# Tuning a minibinder against a Bacteroidota iron-molybdenum cofactor biosynthesis domain

The target was a dinitrogenase iron-molybdenum cofactor biosynthesis domain-containing protein from a Bacteroidota bacterium, and the binder was a 94-residue miniprotein. Every structure and binding effect described here was computed, not measured.

Target sequence: MRIAFALNIDGEFEKTHFGDADKYCIYNYANGELNLLFEEVNQFKSMDEESVHGKKEKADQIIKFLEDKTVTVLVSRQFGENVRYIASLFIPVKVKEEVPEKVKAILIKHMRWLQDEIENHSERYNMFVMDRGILKQAVKKPRV

Starting binder: HLERMVDALENIRDPALREALRRVGAELIAEQGGVDEDDFLLAFHEDGTVSLYFVDLNDPNTRYELRATADGRRMRYYRIRNGRRRLLEVRRVR

Modelled complex:
């Protein structure tokens, strides 16, 4: 299981959505541990997001990059307008103010629920949210 | 007692549903003879139902699901083993 953290240059979670991250740190889960495999610069950060087509195009490029790294879980403070599309490909994990080391500990503690989600999902993954522990919720349809 | 369960349930806005899940969850956990008190999962389903998941203390491959209707008046209690869910009980909440 490979898990990507959407981080700023200081190594904290990016405050906006996953597409605005400076880098992605990709961890592998094995033997009860999360070990860093890759630290990759977000080559798509500066793409134009002013139009609907630009926003989708940027998300598509980042998603392809993460798929090529065999990522299955994406951890970010926000996912933006593409969250339903992201949830069709990755388990989205929403964090609040937790630092990356705390998030790793919570993920390891509750890893069984992420593994169950991979094995038993339908067309889309549920979103996992870190709020007084961990919870999961259906990804809602966007408002028009 | 069962502080992690109570903390997780604080994410439920409706106080009647929250209290119903807390009470029935505590009763079922006591009948079960123990659970992993640090590993609860709360799930909000698309159909408006809410589930509390917990893990058997002695068998980490056995999970339980307590699934409540949105009004908290009916709950279904399941055991989950090897990806298979078995209904154990339907409970009306007073």
């Amino acid at each position: 299981m490979r898990i990507a953290f959407a981080l700023n240059i200081d190594g904290e979670f990016e405050k906006t959505h996953f597409g605005d991250a400076d880098k992605y740190c990709i961890y592998n889960y094995a033997n009860g541990e999360l070990n860093l495999l890759f630290e990759e610069v977000n080559q798509f950060k500066s793409m134009d997001e002013e139009s609907v087509h630009g926003k989708k195009e940027k998300a598509d490029q980042i998603i392809k990059f993460l798929e090529d790294k065999t990522v299955t879980v994406l951890v970010s403070r926000q996912f933006g307008e593409n969250v339903r599309y992201i949830a069709s490909l990755f388990i989205p994990v929403k964090v609040k103010e937790e630092v990356p080391e705390k998030v790793k500990a919570i993920l390891i503690k509750h890893m069984r629920w992420l593994q169950d989600e991979i094995e038993n999902h339908s067309e889309r993954y549920n979103m996992f949210v870190m709020d007084r522990g961990i919870l999961k919720q259906a990804v809602k349809k966007p408002r028009v | 007692h069962l502080e992690r369960m109570v903390d997780a349930l604080e994410n439920i806005r409706d106080p009647a549903l929250r209290e119903a899940l807390r009470r029935v969850g505590a009763e079922l956990i006591a009948e079960q003879g123990g659970v992993d008190e640090d590993d609860f999962l709360l799930a909000f389903h698309e159909d408006g139902t809410v589930s509390l998941y917990f893990v058997d203390l002695n068998d980490p491959n056995t999970r339980y699901e307590l699934r409540a209707t949105a009004d908290g008046r009916r709950m279904r209690y399941y055991r989950i083993r090897n990806g298979r869910r078995r209904l154990l009980e339907v409970r009306r909440v007073r």

The site on the target combined a helical face (K109, H110, R112, W113, D116 and N120) with nearby strands (F128 and I134 through Q137) and their flanking loops (D131 through G133, A138 and V139). Each mutant was built on the best design so far, called the parent, and compared with it.

## 1. L41E

The mutation under evaluation was L41E, and the resulting binder was predicted to hold the target far more loosely than the parent did. L41, on the binder's first strand, had nestled among target W113, F128, I134, L135 and K136. With glutamate there, the complex could not be modelled reliably. The likely problem was burying a charge among mostly hydrophobic side chains, which offer little to replace the water a carboxylate gives up.

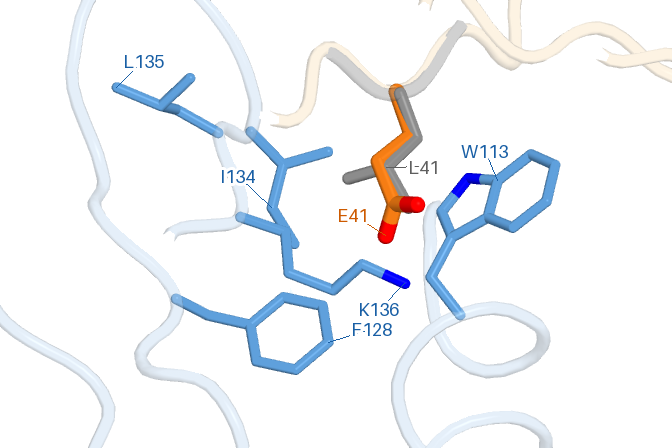
L41E beside target W113, F128, I134, L135 and K136, with the old side chain gray, the new one orange and the target's residues blue. Each close-up shows one of several predicted models, with close polar atoms joined by dashes; the text counts only contacts that most of the models share.

## 2. Y53Q

Compared with the parent, Y53Q produced much looser predicted binding. Y53, on the binder's second strand, lay against target W113. Glutamine still reached that tryptophan, and binder R63 even lost its close approach to the similarly charged target R112, so the contacts alone did not explain the drop. A polar amide probably made a poor substitute for a broad nonpolar surface against the indole ring.

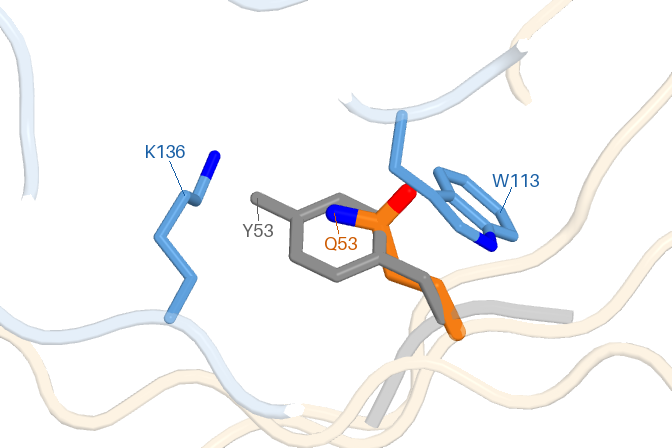
Y53Q with target W113 and K136.

## 3. R63D

The computed effect of R63D on binding was strongly negative. From the binder's third strand, R63 had rested on target W113 and formed a salt bridge with D116, despite sitting near the positive R112. The mutant had no dependable binding pose. Aspartate is too short to cover the tryptophan in the same way, and it would presumably repel D116.

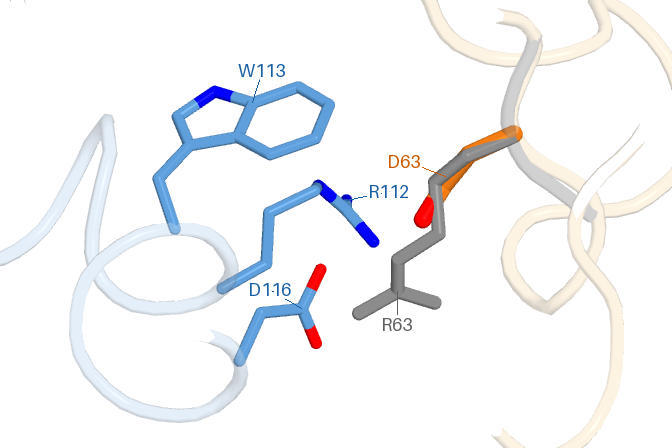
R63D laid onto the parent's pose, with target R112, W113 and D116.

## 4. E10R

Introducing E10R gave essentially no shift in predicted binding. E10, in the binder's first helix, leaned against target R132 without forming a salt bridge. Arginine kept that contact while bringing two positive charges together. That the reversal was tolerated suggests the contact depended little on charge, perhaps because both side-chain tips could stay in water.

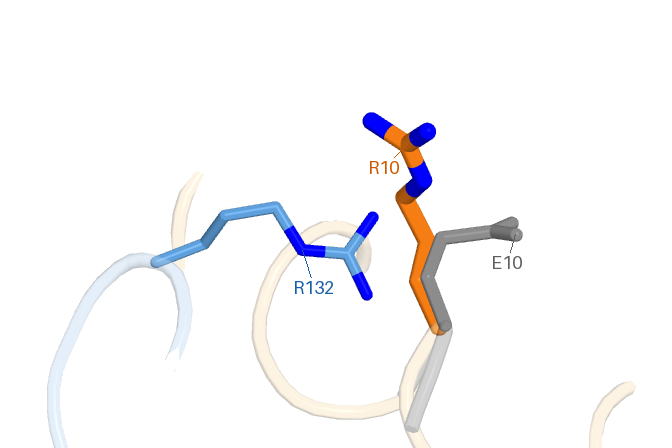
E10R next to target R132.

## 5. R63L

Here the mutation was R63L, and the modelled result was a much looser binder than the parent. Leucine preserved the contact with target W113 and removed the charge near R112, but gave up the salt bridge to D116. Taken with R63D, this suggests that the positive charge was worth more than any repulsion it caused. Arginine can both pair with an acid and lie against an aromatic ring, whereas leucine can only do the latter.

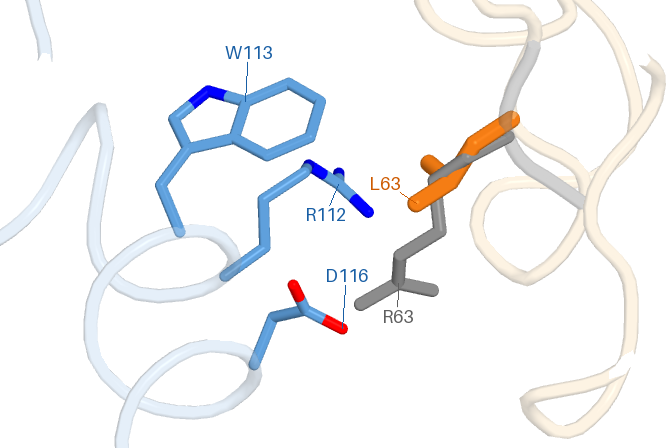
R63L with target R112, W113 and D116.

## 6. V55A

Relative to the parent, V55A produced tighter predicted binding. V55, on the binder's second strand, had touched target R112 and W113, while alanine touched only R112 in this model. Elsewhere, binder D36 gained a salt bridge to R112, and the backbone of binder P60 lost its hydrogen bond to the same arginine. A plausible reading is that the smaller side chain let R112 settle toward an acidic partner. V55A was carried forward into the new parent.

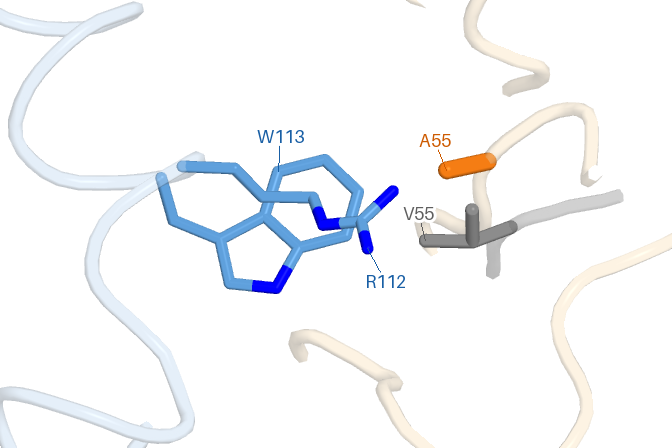
V55A beside target R112 and W113.

## 7. D7E

The effect of D7E on predicted binding was neutral. D7, in the binder's first helix, only grazed target R132, and glutamate did the same. An acid near an arginine can look like a salt bridge waiting to happen, but the extra methylene did not produce one.

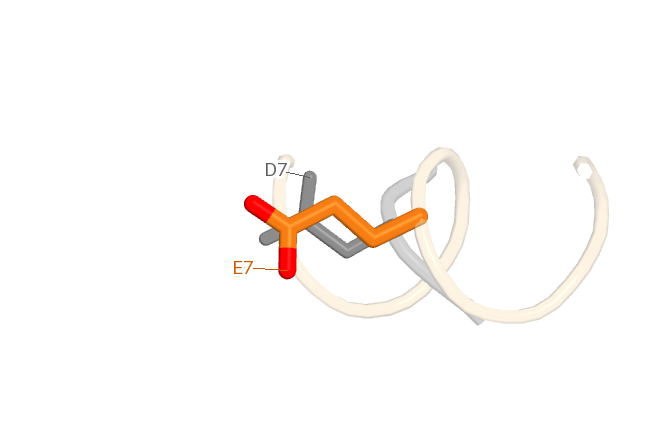
D7E, with no target residue close enough to be drawn.

## 8. N11W

Putting in N11W brought a steep decline in predicted binding. In the parent, N11 of the binder's first helix hydrogen-bonded to target R132 and the backbone of D131, and lay against D131 and L135. Tryptophan lost those hydrogen bonds and spread across V129, M130, D131, I134 and K136.

The binder shifted as well. Its L42 swapped a backbone pairing with target K136 for one with Q137, and its F44 gained a backbone bond to Q137 and a contact with K136. Binder L41 came away from target I134, and binder A43 from K136. The bulky ring apparently pushed the paired strands out of their original alignment, and the new contacts did not compensate.

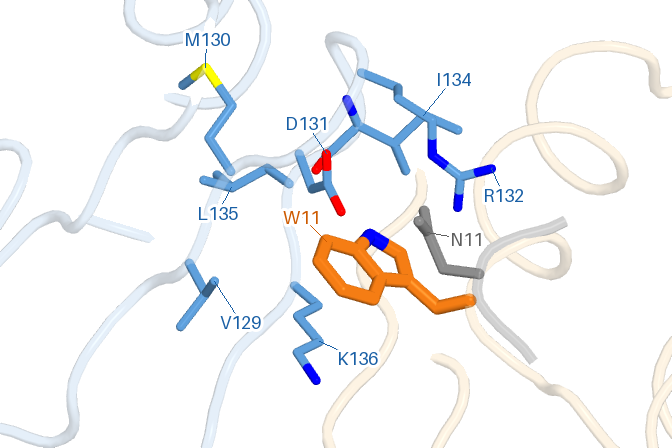
N11W with target V129, M130, D131, R132, I134, L135 and K136.

## 9. L41D

The next mutation evaluated was L41D, which gave a binder predicted to be far weaker than the parent. As with glutamate, no trustworthy pose emerged once leucine was taken from its place among target W113, F128, I134, L135 and K136. Aspartate is close to leucine in size and branching, so the two acids together point to a need for hydrophobic character here.

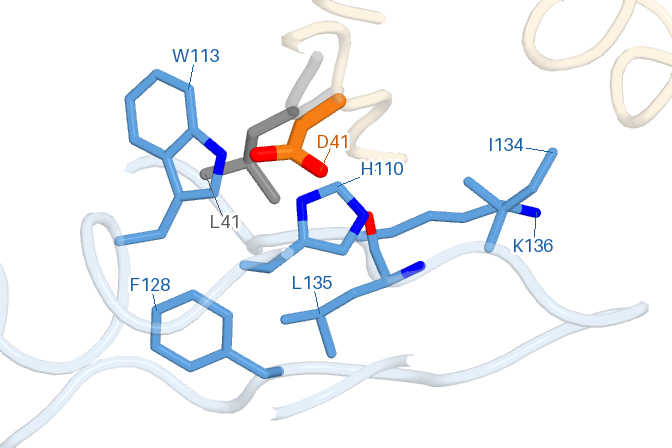
L41D with target H110, W113, F128, I134, L135 and K136.

## 10. R4P

Set against the parent, R4P produced roughly equivalent computed binding. R4, near the start of the binder's first helix, had been close to the likewise positive target K109, and proline made no consistent contact with the target. Removing that possible repulsion brought no clear gain. Proline usually disrupts helices, but it is easier to accommodate near their beginning, which may be why it was tolerated.

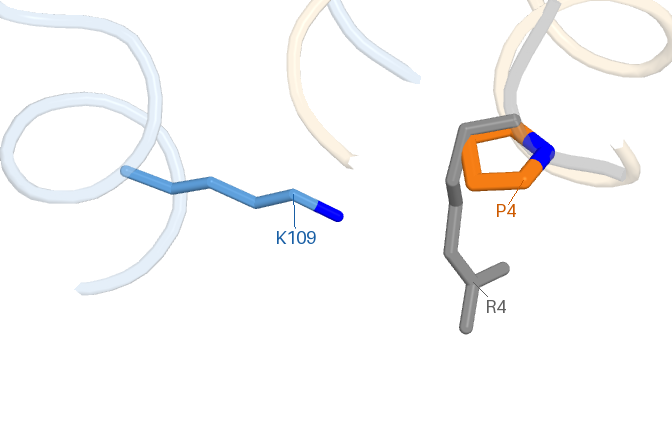
R4P with target K109.

## 11. A8V

The predicted effect of A8V on binding was positive. A8, in the binder's first helix, had no lasting contact with the target. Valine sat against target G133, and its backbone hydrogen-bonded to the backbone of R132. Glycine has no side chain, so it plausibly left room for a slightly larger nonpolar neighbor.

Binder L42 also gained a backbone bond to target I134 and a contact with L135, and the backbone of binder D38 bonded to target K109. Binder R4 moved away from K109, while binder F44 lost its backbone bond to target A138. The benefit may therefore have come from a broader reseating of the interface. A8V joined V55A in the parent.

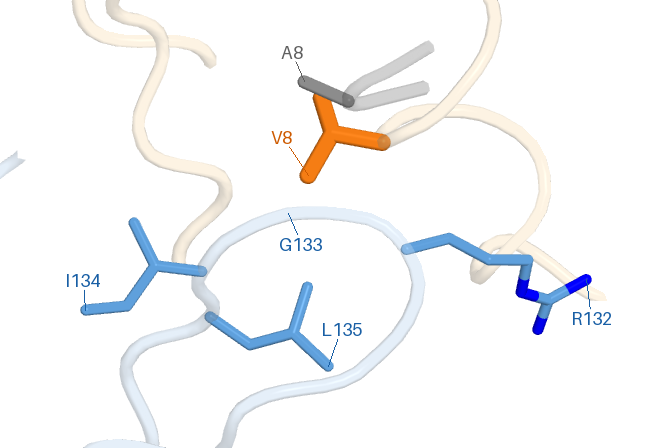
A8V with target R132, G133, I134 and L135.

## 12. F54M

Swapping in F54M left modelled binding about where it was. F54, on the binder's second strand, only brushed target W113, as did methionine. Binder D7 gained a contact with target R132, with no evident benefit. Side chains alternate faces along a strand, so position 54 probably pointed away from the surface that positions 53 and 55 presented to the target.

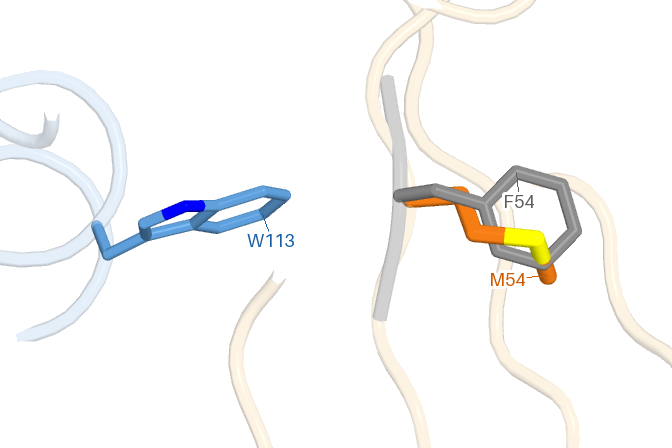
F54M with target W113.

## 13. Y53L

This mutant carried Y53L, and it was predicted to bind about as tightly as the parent. Leucine took over tyrosine's contact with target W113, although binder A55, which touched W113 in the current parent, no longer did. Position 53 apparently did not need an aromatic ring. The contrast with Y53Q suggests that it needed nonpolar bulk, though that mutant had a different parent.

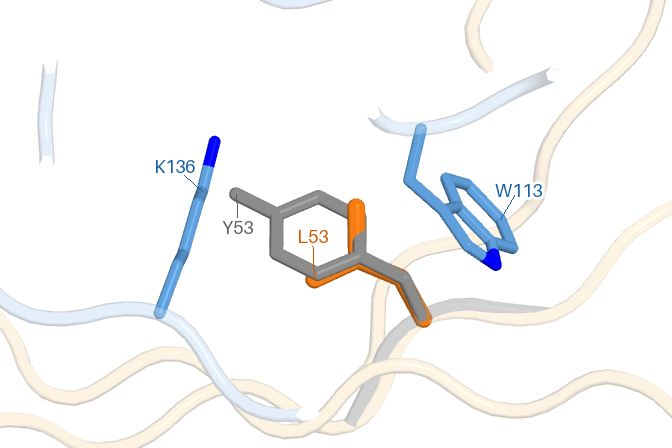
Y53L with target W113 and K136.

## 14. A43S

A43S produced much the same predicted binding as the parent. A43, on the binder's first strand, touched target K136, and serine did too, without gaining a hydrogen bond. Binder R4 also drifted back toward target K109. The strand pairing here ran through the backbones of binder L42 and F44, which probably left room for either small side chain between them.

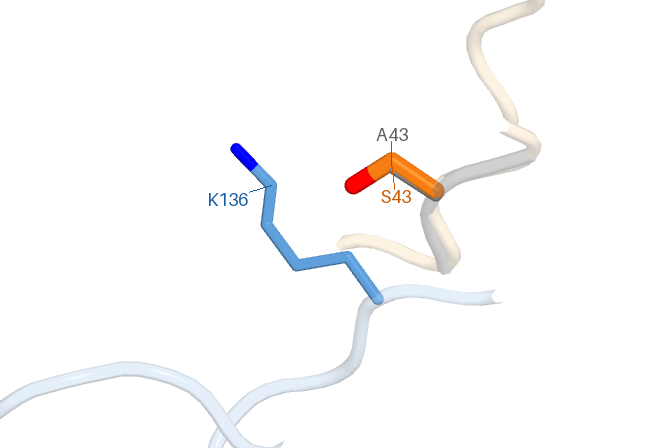
A43S beside target K136.

## 15. D7T

The computed effect of D7T was neutral. Threonine turned aspartate's glancing approach to target R132 into a proper contact, and binder R4 again came near target K109. With D7E also making little difference, neither the negative charge nor a closer fit seemed to matter much at this position.

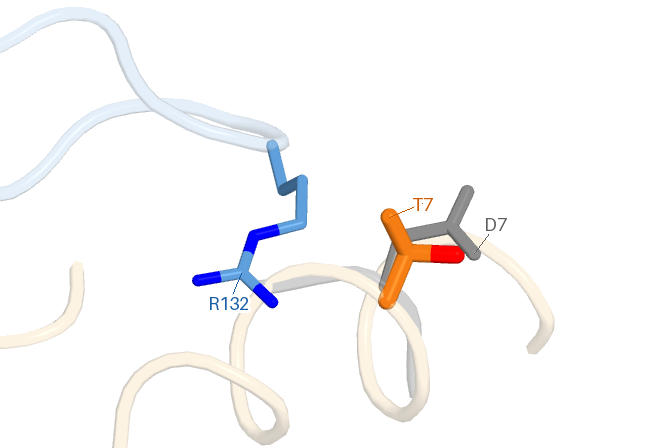
D7T with target R132.

## 16. Y53F

Introducing Y53F gave no appreciable change in predicted binding. Phenylalanine lay against target W113 just as tyrosine had, while binder L42 lost its contact with target L135. The hydroxyl thus looked dispensable. Tyrosine, phenylalanine and leucine all offer a substantial nonpolar surface, which is the simplest explanation for their behaving alike while glutamine did not.

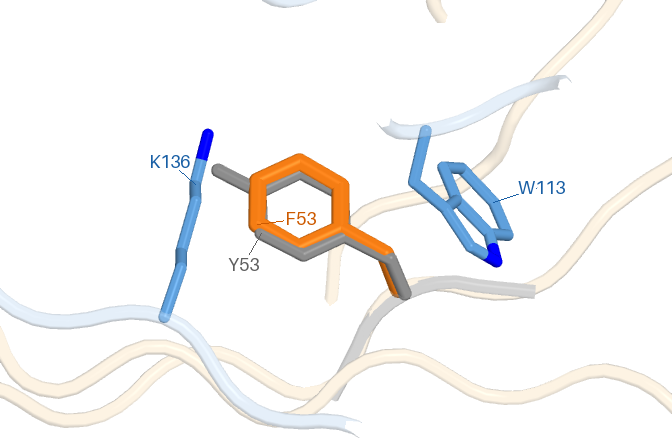
Y53F with target W113 and K136.

## 17. E10Q

The mutation being tested was E10Q, and the resulting binder was expected to match the parent in tightness. Glutamine kept the contact with target R132 while dropping the charge. Negative, positive and neutral side chains had now given similar results at position 10, suggesting that their shared aliphatic stem was enough for this contact.

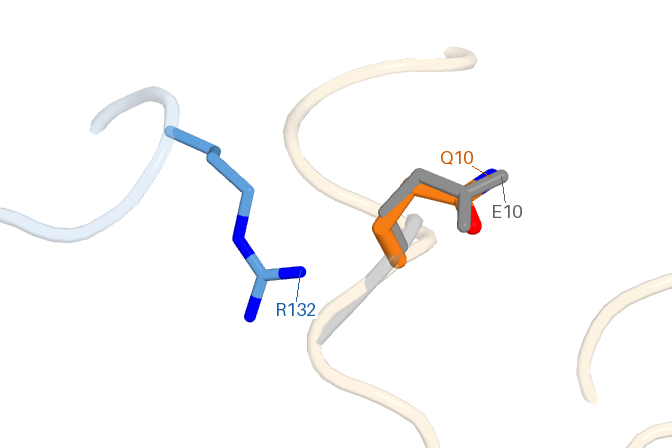
E10Q next to target R132.

## 18. E46L

Compared with the parent, E46L produced far looser predicted binding. E46, in the loop after the binder's first strand, rested against target A138, and the leucine mutant could not be placed on the target with any certainty. That modest contact does not explain so large a loss. The glutamate may have supported the loop's shape or the attraction to a site rich in basic residues, but both ideas are speculative.

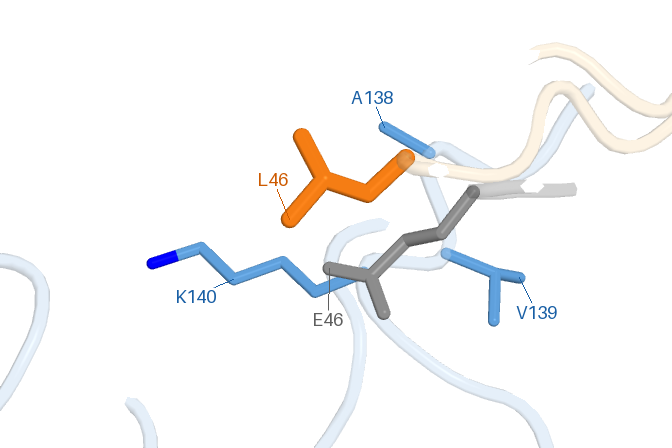
E46L with target A138, V139 and K140.

## 19. N11Q

The effect of N11Q on modelled binding was strongly negative. Glutamine still touched target D131 and L135, but lost asparagine's hydrogen bonds to R132 and the D131 backbone. Binder V8 also lost its hold on target R132 and G133, and binder E10 came off R132. One extra methylene apparently misplaced the amide and eased the helix away from the target loop. Together with N11W, this suggests that the position needed both a short side chain and precise hydrogen bonding.

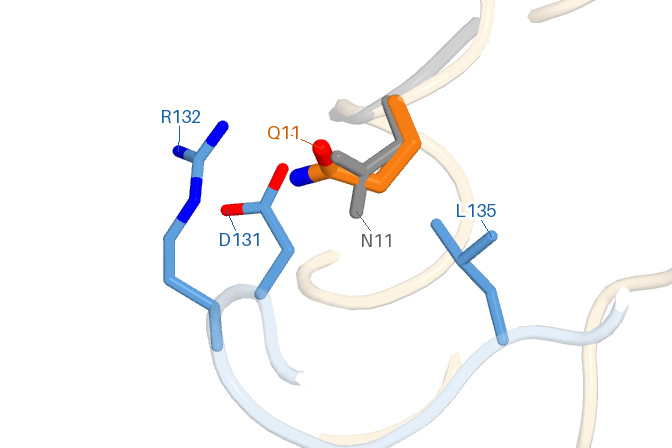
N11Q with target D131, R132 and L135.

## 20. The final design and what the target wants

The best design overall was A8V/V55A. It was predicted to bind far better than the starting binder, and its interface was modelled with confidence.

Final binder: HLERMVDVLENIRDPALREALRRVGAELIAEQGGVDEDDFLLAFHEDGTVSLYFADLNDPNTRYELRATADGRRMRYYRIRNGRRRLLEVRRVR

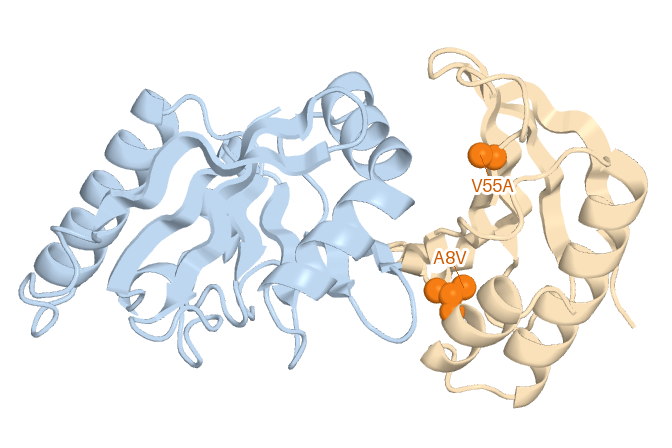
The whole final complex, with the target pale blue, the binder pale orange and the side chains that differ from the start as orange spheres.

The predictions favored a binder that paired its first strand with the target's, using the backbones of binder L42 and F44 against target I134 and K136, and that surrounded target W113 with nonpolar surface. Leucine suited binder position 41, and tyrosine, phenylalanine or leucine suited position 53.

Along the target's helix, they favored arginine at binder position 63 to bridge to D116, and a small alanine at 55 beside R112. In the final model, R112 formed salt bridges with binder D36 and D39, and D39 also hydrogen-bonded to target H110 and W113, although neither aspartate was mutated. At the target's D131 to G133 loop, the preferred binder residues were a compact valine at 8 and a hydrogen-bonding asparagine at 11.

Binder positions 4, 7, 10, 43 and 54 tolerated the substitutions tried. The changes the predictions warned against were an acid at 41, a polar amide at 53, loss of the positive charge at 63, a larger side chain at 11 and, for less clear reasons, leucine in place of E46.